Designing a minibinder for a bacterial site-specific integrase

The starting design is a 70-residue, three-helix minibinder that rests mainly on its first two helices against a site-specific integrase from bacteria.

Target sequence: MLDSFAEYLRFQNRSPATVKGYCADLIAFAAWFEQSNGDELTPQRLTPTDVREYRQFLLQRGAKPATINRHLAAIRAWIAWARANGLTDYNPTNGVKDVEQQKLAPQWLDKRQQAALLKELERDLAAARTEAAKRQAVRD

Starting binder sequence: SLRIIQRILREGVNAIPPDDPDAIKDAIEDLEDLVFYLEQENDKYPSPDIQELIEFIDQLIDELEDILNS

Folding the sequences together gives this model.
Amino acid sequence: MLDSFAEYLRFQNRSPATVKGYCADLIAFAAWFEQSNGDELTPQRLTPTDVREYRQFLLQRGAKPATINRHLAAIRAWIAWARANGLTDYNPTNGVKDVEQQKLAPQWLDKRQQAALLKELERDLAAARTEAAKRQAVRD
Amino acid sequence: SLRIIQRILREGVNAIPPDDPDAIKDAIEDLEDLVFYLEQENDKYPSPDIQELIEFIDQLIDELEDILNS
């Protein structure tokens, strides 16, 4: 099951770090689900309430917003995999929002490095959004 | 710019003590979170520069994991 999900992620051109992280996040979620609900996690059993409760659980444990949002993305990818394989038609992650996040700077960098990295990253991300807007305008 | 970001990250990784596995693990977690964020942005607004940055960060993570397992 996890091997099939990992292959799905590689086929989606996810980085090795993302594949590894998503699989670990899904294992942690499955353990939480079983403890909370008394049943094995399956795509068919998952509800939006379960996903929101897991988000709250991670918040209460003090997980970083970026980490919480990565866990939610792993669950969404797993449901997308399940739907692509005909295991469910339902998407229990629809309408479950990410927690508010701020731009990421790796915490081990010093303050000046963090500021410089965030400044340059914002420029590159803004340029990507501008290029996407230009492409959309041409098509319309 | 991509080169500035790459330089900052390389200098930061080079500054991590190779005999401090907890510092290495913390850095890997932060880099994994950054890769995830960049992939989400690249899905919304595809960019060859952002893709190159993701690949560069993957290489840094591999280097740190090699040190951790040495």

Helix 1 lies along the target's L117, E120 and L121, while helix 2 runs from the target's W108 past R70 to R14. Helix 3 adds contacts with the target's L125 and K20. All structures and binding outcomes here are computed, not measured. Each design adds mutations to the running best binder and is compared with it.

1. Problem: Binder E32, on helix 2, has no steady contact with the target. What does E32I do? Solution: It is predicted to stabilize the complex greatly and becomes the running best. I32 packs against target R70, which also gains a salt bridge to binder E29 as that residue leaves target K64. Isoleucine probably offers a nonpolar surface for the arginine's hydrocarbon stem.

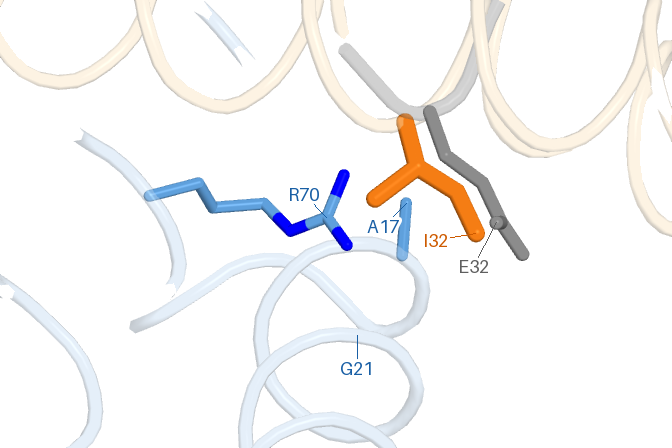
E32I beside target A17, G21 and R70, with the old side chain gray, the new one orange and target residues blue. These views use one predicted model apiece and draw its polar contacts as dashes; the text goes by what most predictions agree on, which may be fewer bonds.

2. Problem: E39, on helix 2, forms a salt bridge with target R14 and hydrogen bonds with T18 and the S15 backbone. How does E39D fare? Solution: It is predicted to bind far worse and is dropped. D39 keeps only the T18 bond. In this setting, the shorter acid apparently cannot reach the other partners.

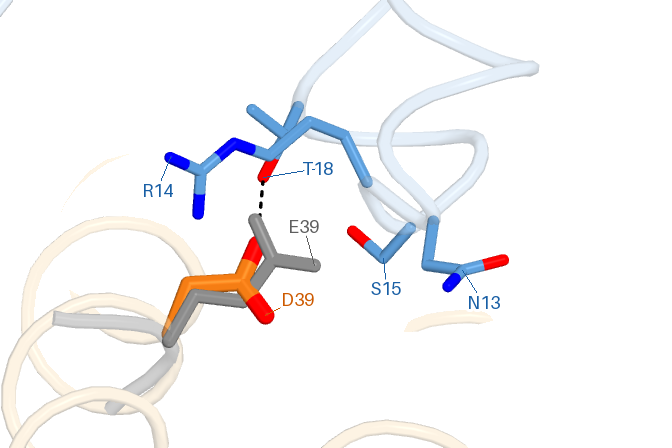
E39D with target R14, S15 and T18.

3. Problem: On helix 2, D30 pairs with target K64 and F36 packs against Y22, N69, R70 and A73. On helix 3, D62 and E65 pair with target K20. What follows from D30N, F36M, D62E and E65K? Solution: The design comes out behind in the prediction. Those salt bridges disappear, M36 shifts toward target T18 and G21, and I32 leaves target R70. Lost charge pairing may contribute, but no mutation can be singled out.

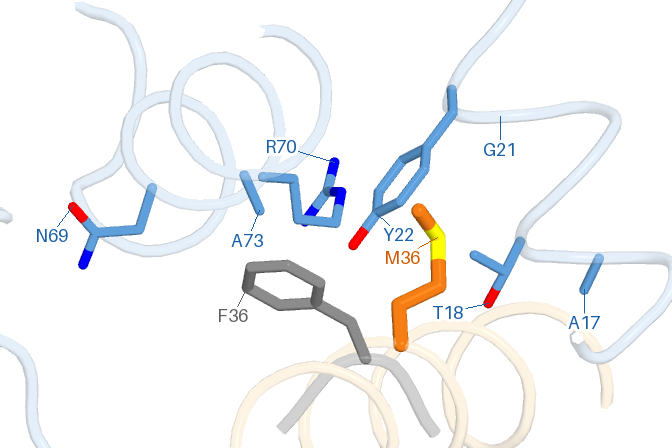
F36M with target T18, G21, Y22 and R70.

4. Problem: A27, on helix 2, packs against target W108. What is the effect of A27S? Solution: It is predicted to destabilize the complex severely, so alanine stays. S27 still touches W108, so the contacts alone do not explain this. A hydroxyl may be costly to bury against the ring, and serine favors helices less.

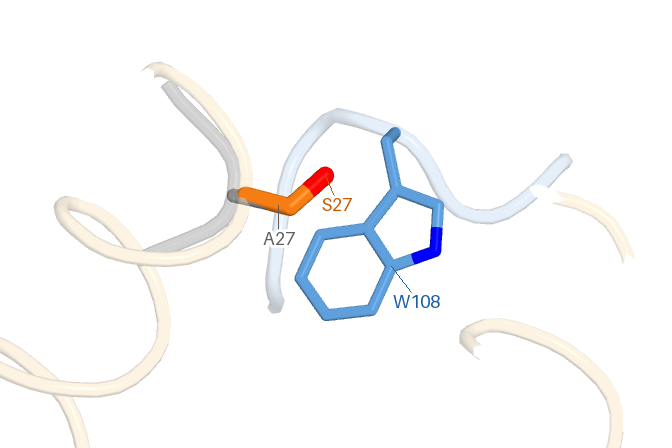
A27S beside target W108.

5. Problem: What if the same alanine against target W108 grows, with A27L? Solution: Leucine is inferior by the score. L27 touches the ring and helix 1 gains some contacts, but binder G12 loses its backbone hydrogen bond to W108 and binder I16 loses its packing there. The extra bulk probably displaces these neighbors.

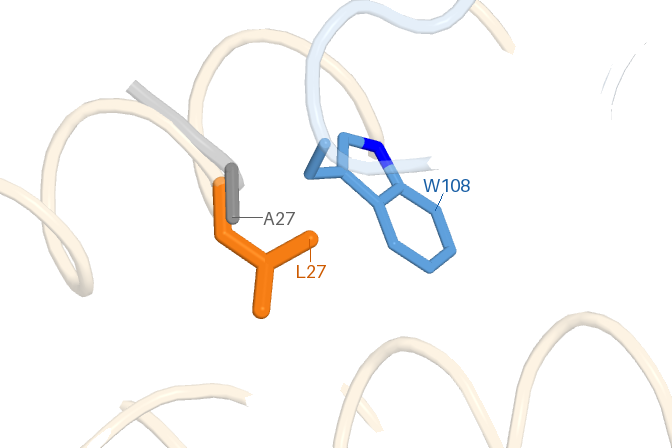
A27L beside target W108.

6. Problem: I16, in the loop after helix 1, packs against target W108, and L38, on helix 2, against target L121. How do I16R and L38Q perform together? Solution: The pair is predicted to bind worse and is discarded. R16 still meets W108, but Q38 only grazes L121, and binder G12 loses its hydrogen bond. Either polar replacement could be a poor match for its nonpolar partner.

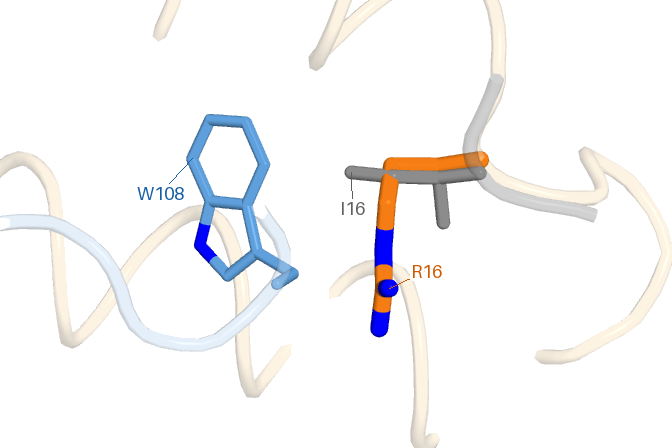
I16R beside target W108.

7. Problem: E65, on helix 3, makes a salt bridge with target K20. What happens with E65A? Solution: The prediction is essentially unchanged, and the running best keeps E65. A65 has no steady target contact. The bridge seems dispensable, perhaps because binder D62 also pairs with K20.

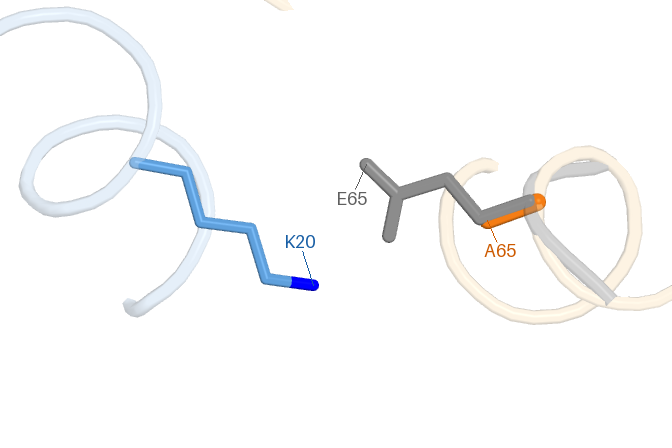
E65A near target K20.

8. Problem: Returning to A27 and its contact with target W108, what does A27I bring? Solution: Isoleucine comes out behind in the prediction. I27 touches the ring, but binder D30 and L34 lose packing on target Q107 and P106, respectively. Taken with serine and leucine, this suggests a site that needs something both small and nonpolar.

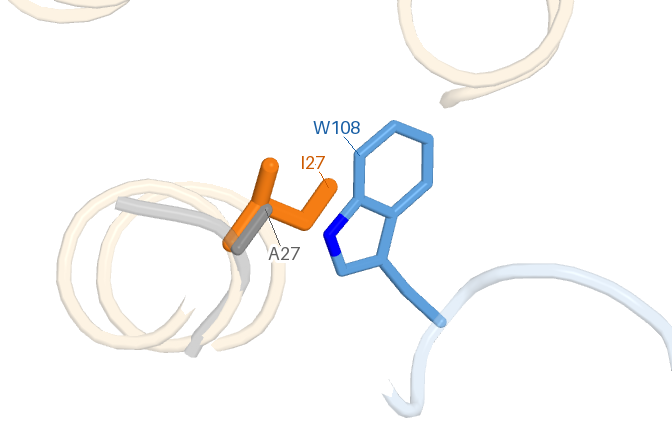
A27I beside target W108.

9. Problem: L31, one turn along helix 2, also packs against target W108. How does L31I compare? Solution: It is predicted to bind much worse, and leucine remains. I31 keeps the W108 contact, while binder L34 loses target P106. Branching nearer the backbone may spoil a close fit, although the contact change is small for such a loss.

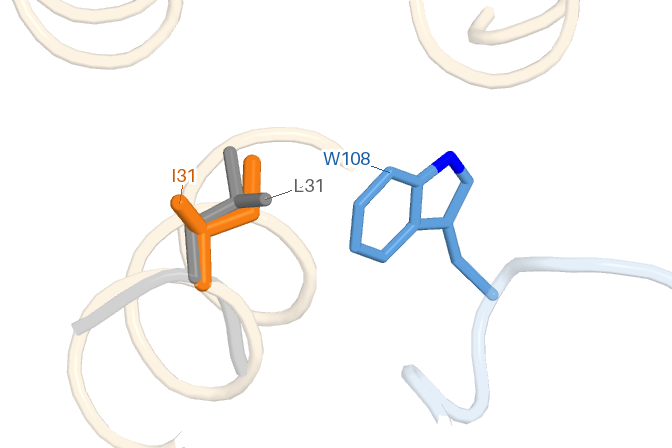
L31I beside target W108.

10. Problem: F36 packs around target Y22 and R70, while E39 holds target R14, S15 and T18. What comes of F36E with E39D? Solution: The combination is far inferior by the score and is set aside. E36 scarcely reaches Y22, D39 scarcely reaches R14, and binder D30 and D33 lose their bridges to target K64. E39D already costs heavily in this background, so the share due to F36E is unclear.

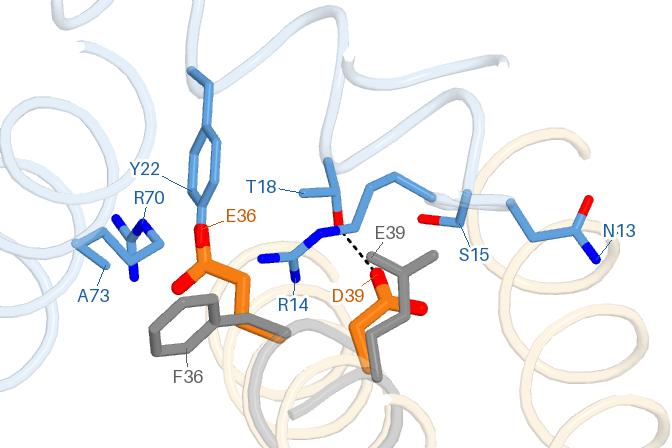
F36E and E39D with target R14, S15, T18, Y22 and R70.

11. Problem: L9 on helix 1 touches target L117, I16 touches W108, F36 touches Y22 and R70, and E41 on helix 2 pairs with R129. What about L9Y, I16V, F36W and E41Y? Solution: Together they are predicted to destabilize the complex greatly and are not kept. V16 still meets target W108, W36 hydrogen bonds to Y22, and Y41 trades the R129 salt bridge for hydrogen bonds. Binder I5 and I8 lose contacts, so the larger rings may disturb how helix 1 sits.

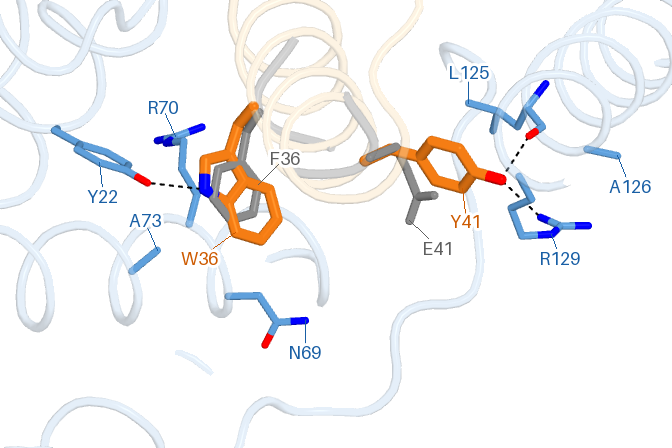
F36W and E41Y with target Y22, R70, L125 and R129.

12. Problem: Along helix 2, E29 pairs with target R70, D33 with K64 and R70, and D43 with R14, while F36 packs on Y22. Where do E29D, D33F, F36R and D43Y lead? Solution: The design falls far behind in the prediction, with no reliable binding arrangement from which to read contacts. Removing acids and adding arginine plausibly works against this positively charged surface.

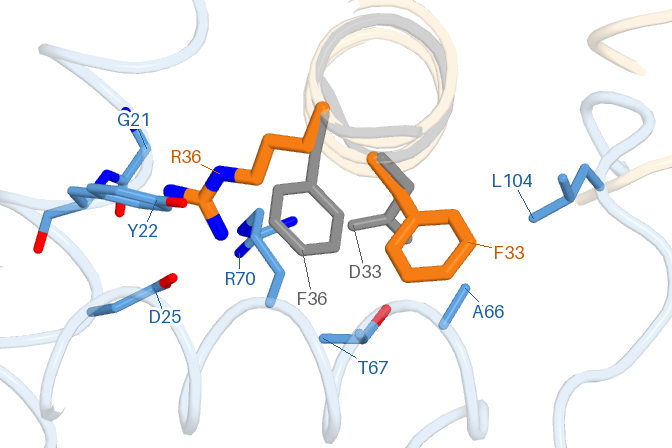
D33F and F36R, laid onto the earlier design's pose, with target Y22, T67 and R70.

13. Problem: On helix 1, I4 packs on target E120 and the G12 backbone bonds to W108. E39 pairs with target R14, and I50 on helix 3 packs on L125. What results from I4R, G12H, E39N and I50M? Solution: Predicted binding is far worse, and the running best stands. The binder's placement is too uncertain to assign contacts. Histidine might crowd target W108, but any of these mutations could be responsible.

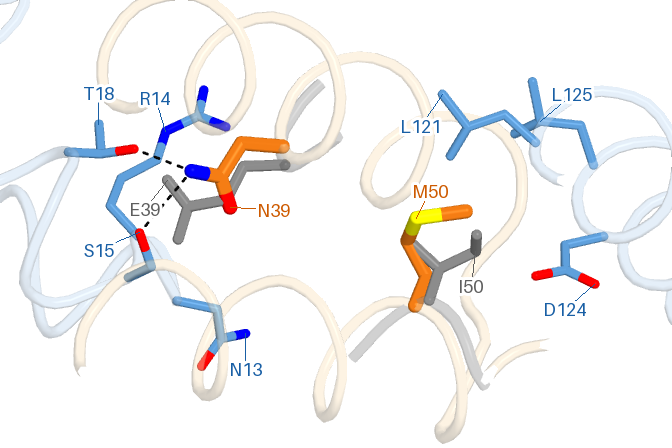
E39N and I50M with target R14, T18, L121 and L125.

14. Problem: E29 forms a salt bridge with target R70. What does reversing its charge with E29R do? Solution: The design comes out about level in the prediction, and E29 is retained. R29 sits near the like charge of target K64, and binder D33 loses its bridge to that lysine. The contacts do not explain this tolerance, though a flexible arginine may limit the repulsion.

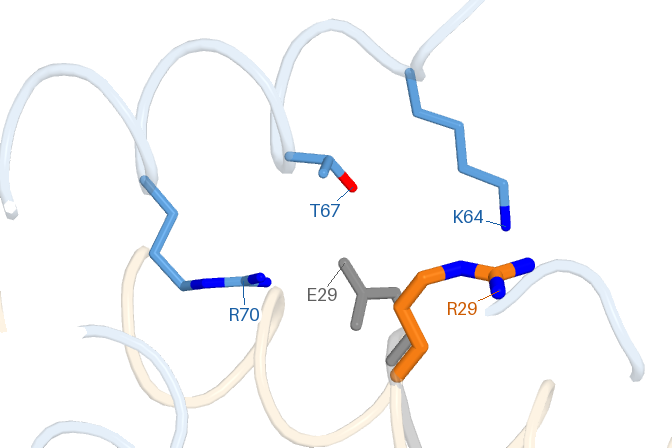
E29R with target K64, T67 and R70.

15. Problem: E11, on helix 1, only brushes target Q113. D33 bridges to target K64 and R70 and hydrogen bonds to T67. How do E11S and D33N fare? Solution: The pair is predicted to bind better and becomes the running best. S11 remains marginal, N33 hydrogen bonds to target T67 and R70, and binder D26 picks up K64. A neutral amide may relieve crowding among helix 2's acids, though neither mutation is tested alone.

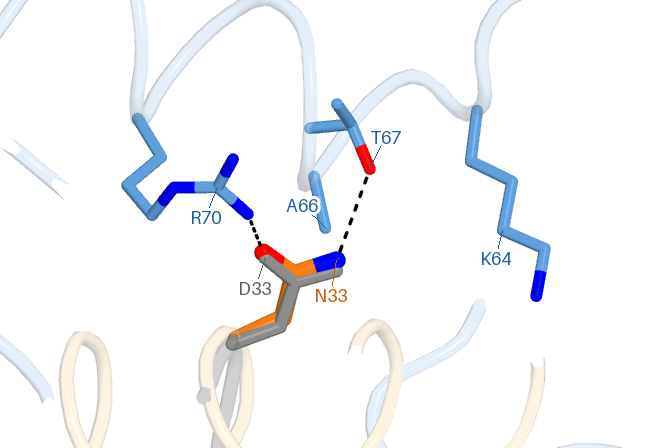
D33N with target K64, A66, T67 and R70.

16. Problem: L2, on helix 1, grazes target D124, and Y45, in the loop after helix 2, packs on A128, R129 and A132. F36 and E39 still engage target Y22 and R14, respectively. What do L2I, F36E, E39D and Y45H do? Solution: The design is superior by the score, and all four are carried forward. The I2 backbone bonds to target D124, and H45 keeps the tyrosine's partners. E36 hydrogen bonds to target Y22, and D39 to S15 and T18. F36E and E39D lose in design 10, so context seems to matter. Perhaps the neutral N33 makes a nearby acid easier to accommodate, but E11S, L2I and Y45H also differ.

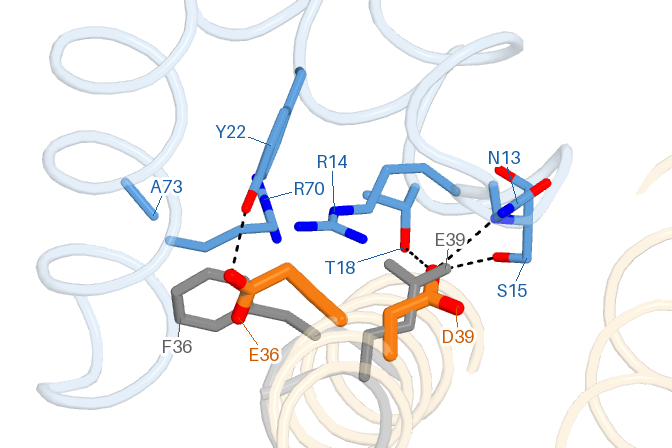
E39D and F36E with target R14, S15, T18, Y22 and R70.

Design 16 is the overall best, carrying L2I, E11S, E32I, D33N, F36E, E39D and Y45H. It is predicted to bind far better than the start, with a confidently modelled interface.

Final binder sequence: SIRIIQRILRSGVNAIPPDDPDAIKDAIEDLINLVEYLDQENDKHPSPDIQELIEFIDQLIDELEDILNS

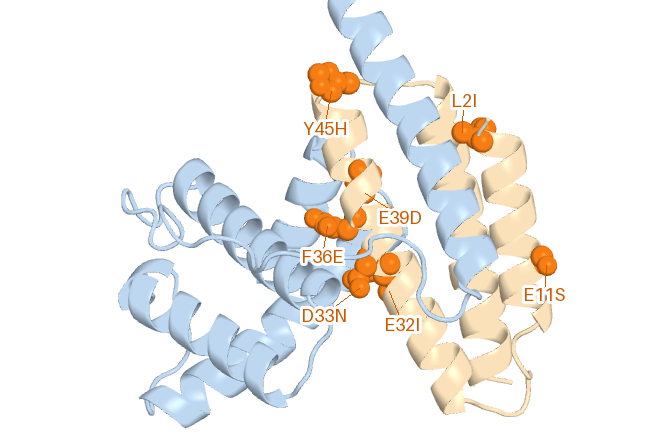
The final complex, with the target pale blue, the binder pale orange and the changed side chains as orange spheres.

The predictions favor a close nonpolar fit around target W108, with a small alanine at binder position 27, leucine at 31, and G12 and I16 alongside. Binder I5, I8, L9, L38 and I50 cover the nonpolar stretch of target L117, L121 and L125. Isoleucine at 32, against target R70, gives the clearest individual gain.

On the polar side, the favored binder places D26 and D30 by target K64, E41 by R129 and D43 by R14, with N33 hydrogen bonding to T67 and R70. E36 and D39 are supported only in the final combination, while the charges at 29 and 65 appear to matter little. The predictions argue against serine or bulky residues at 27, isoleucine at 31, and shortening E39 without accompanying changes.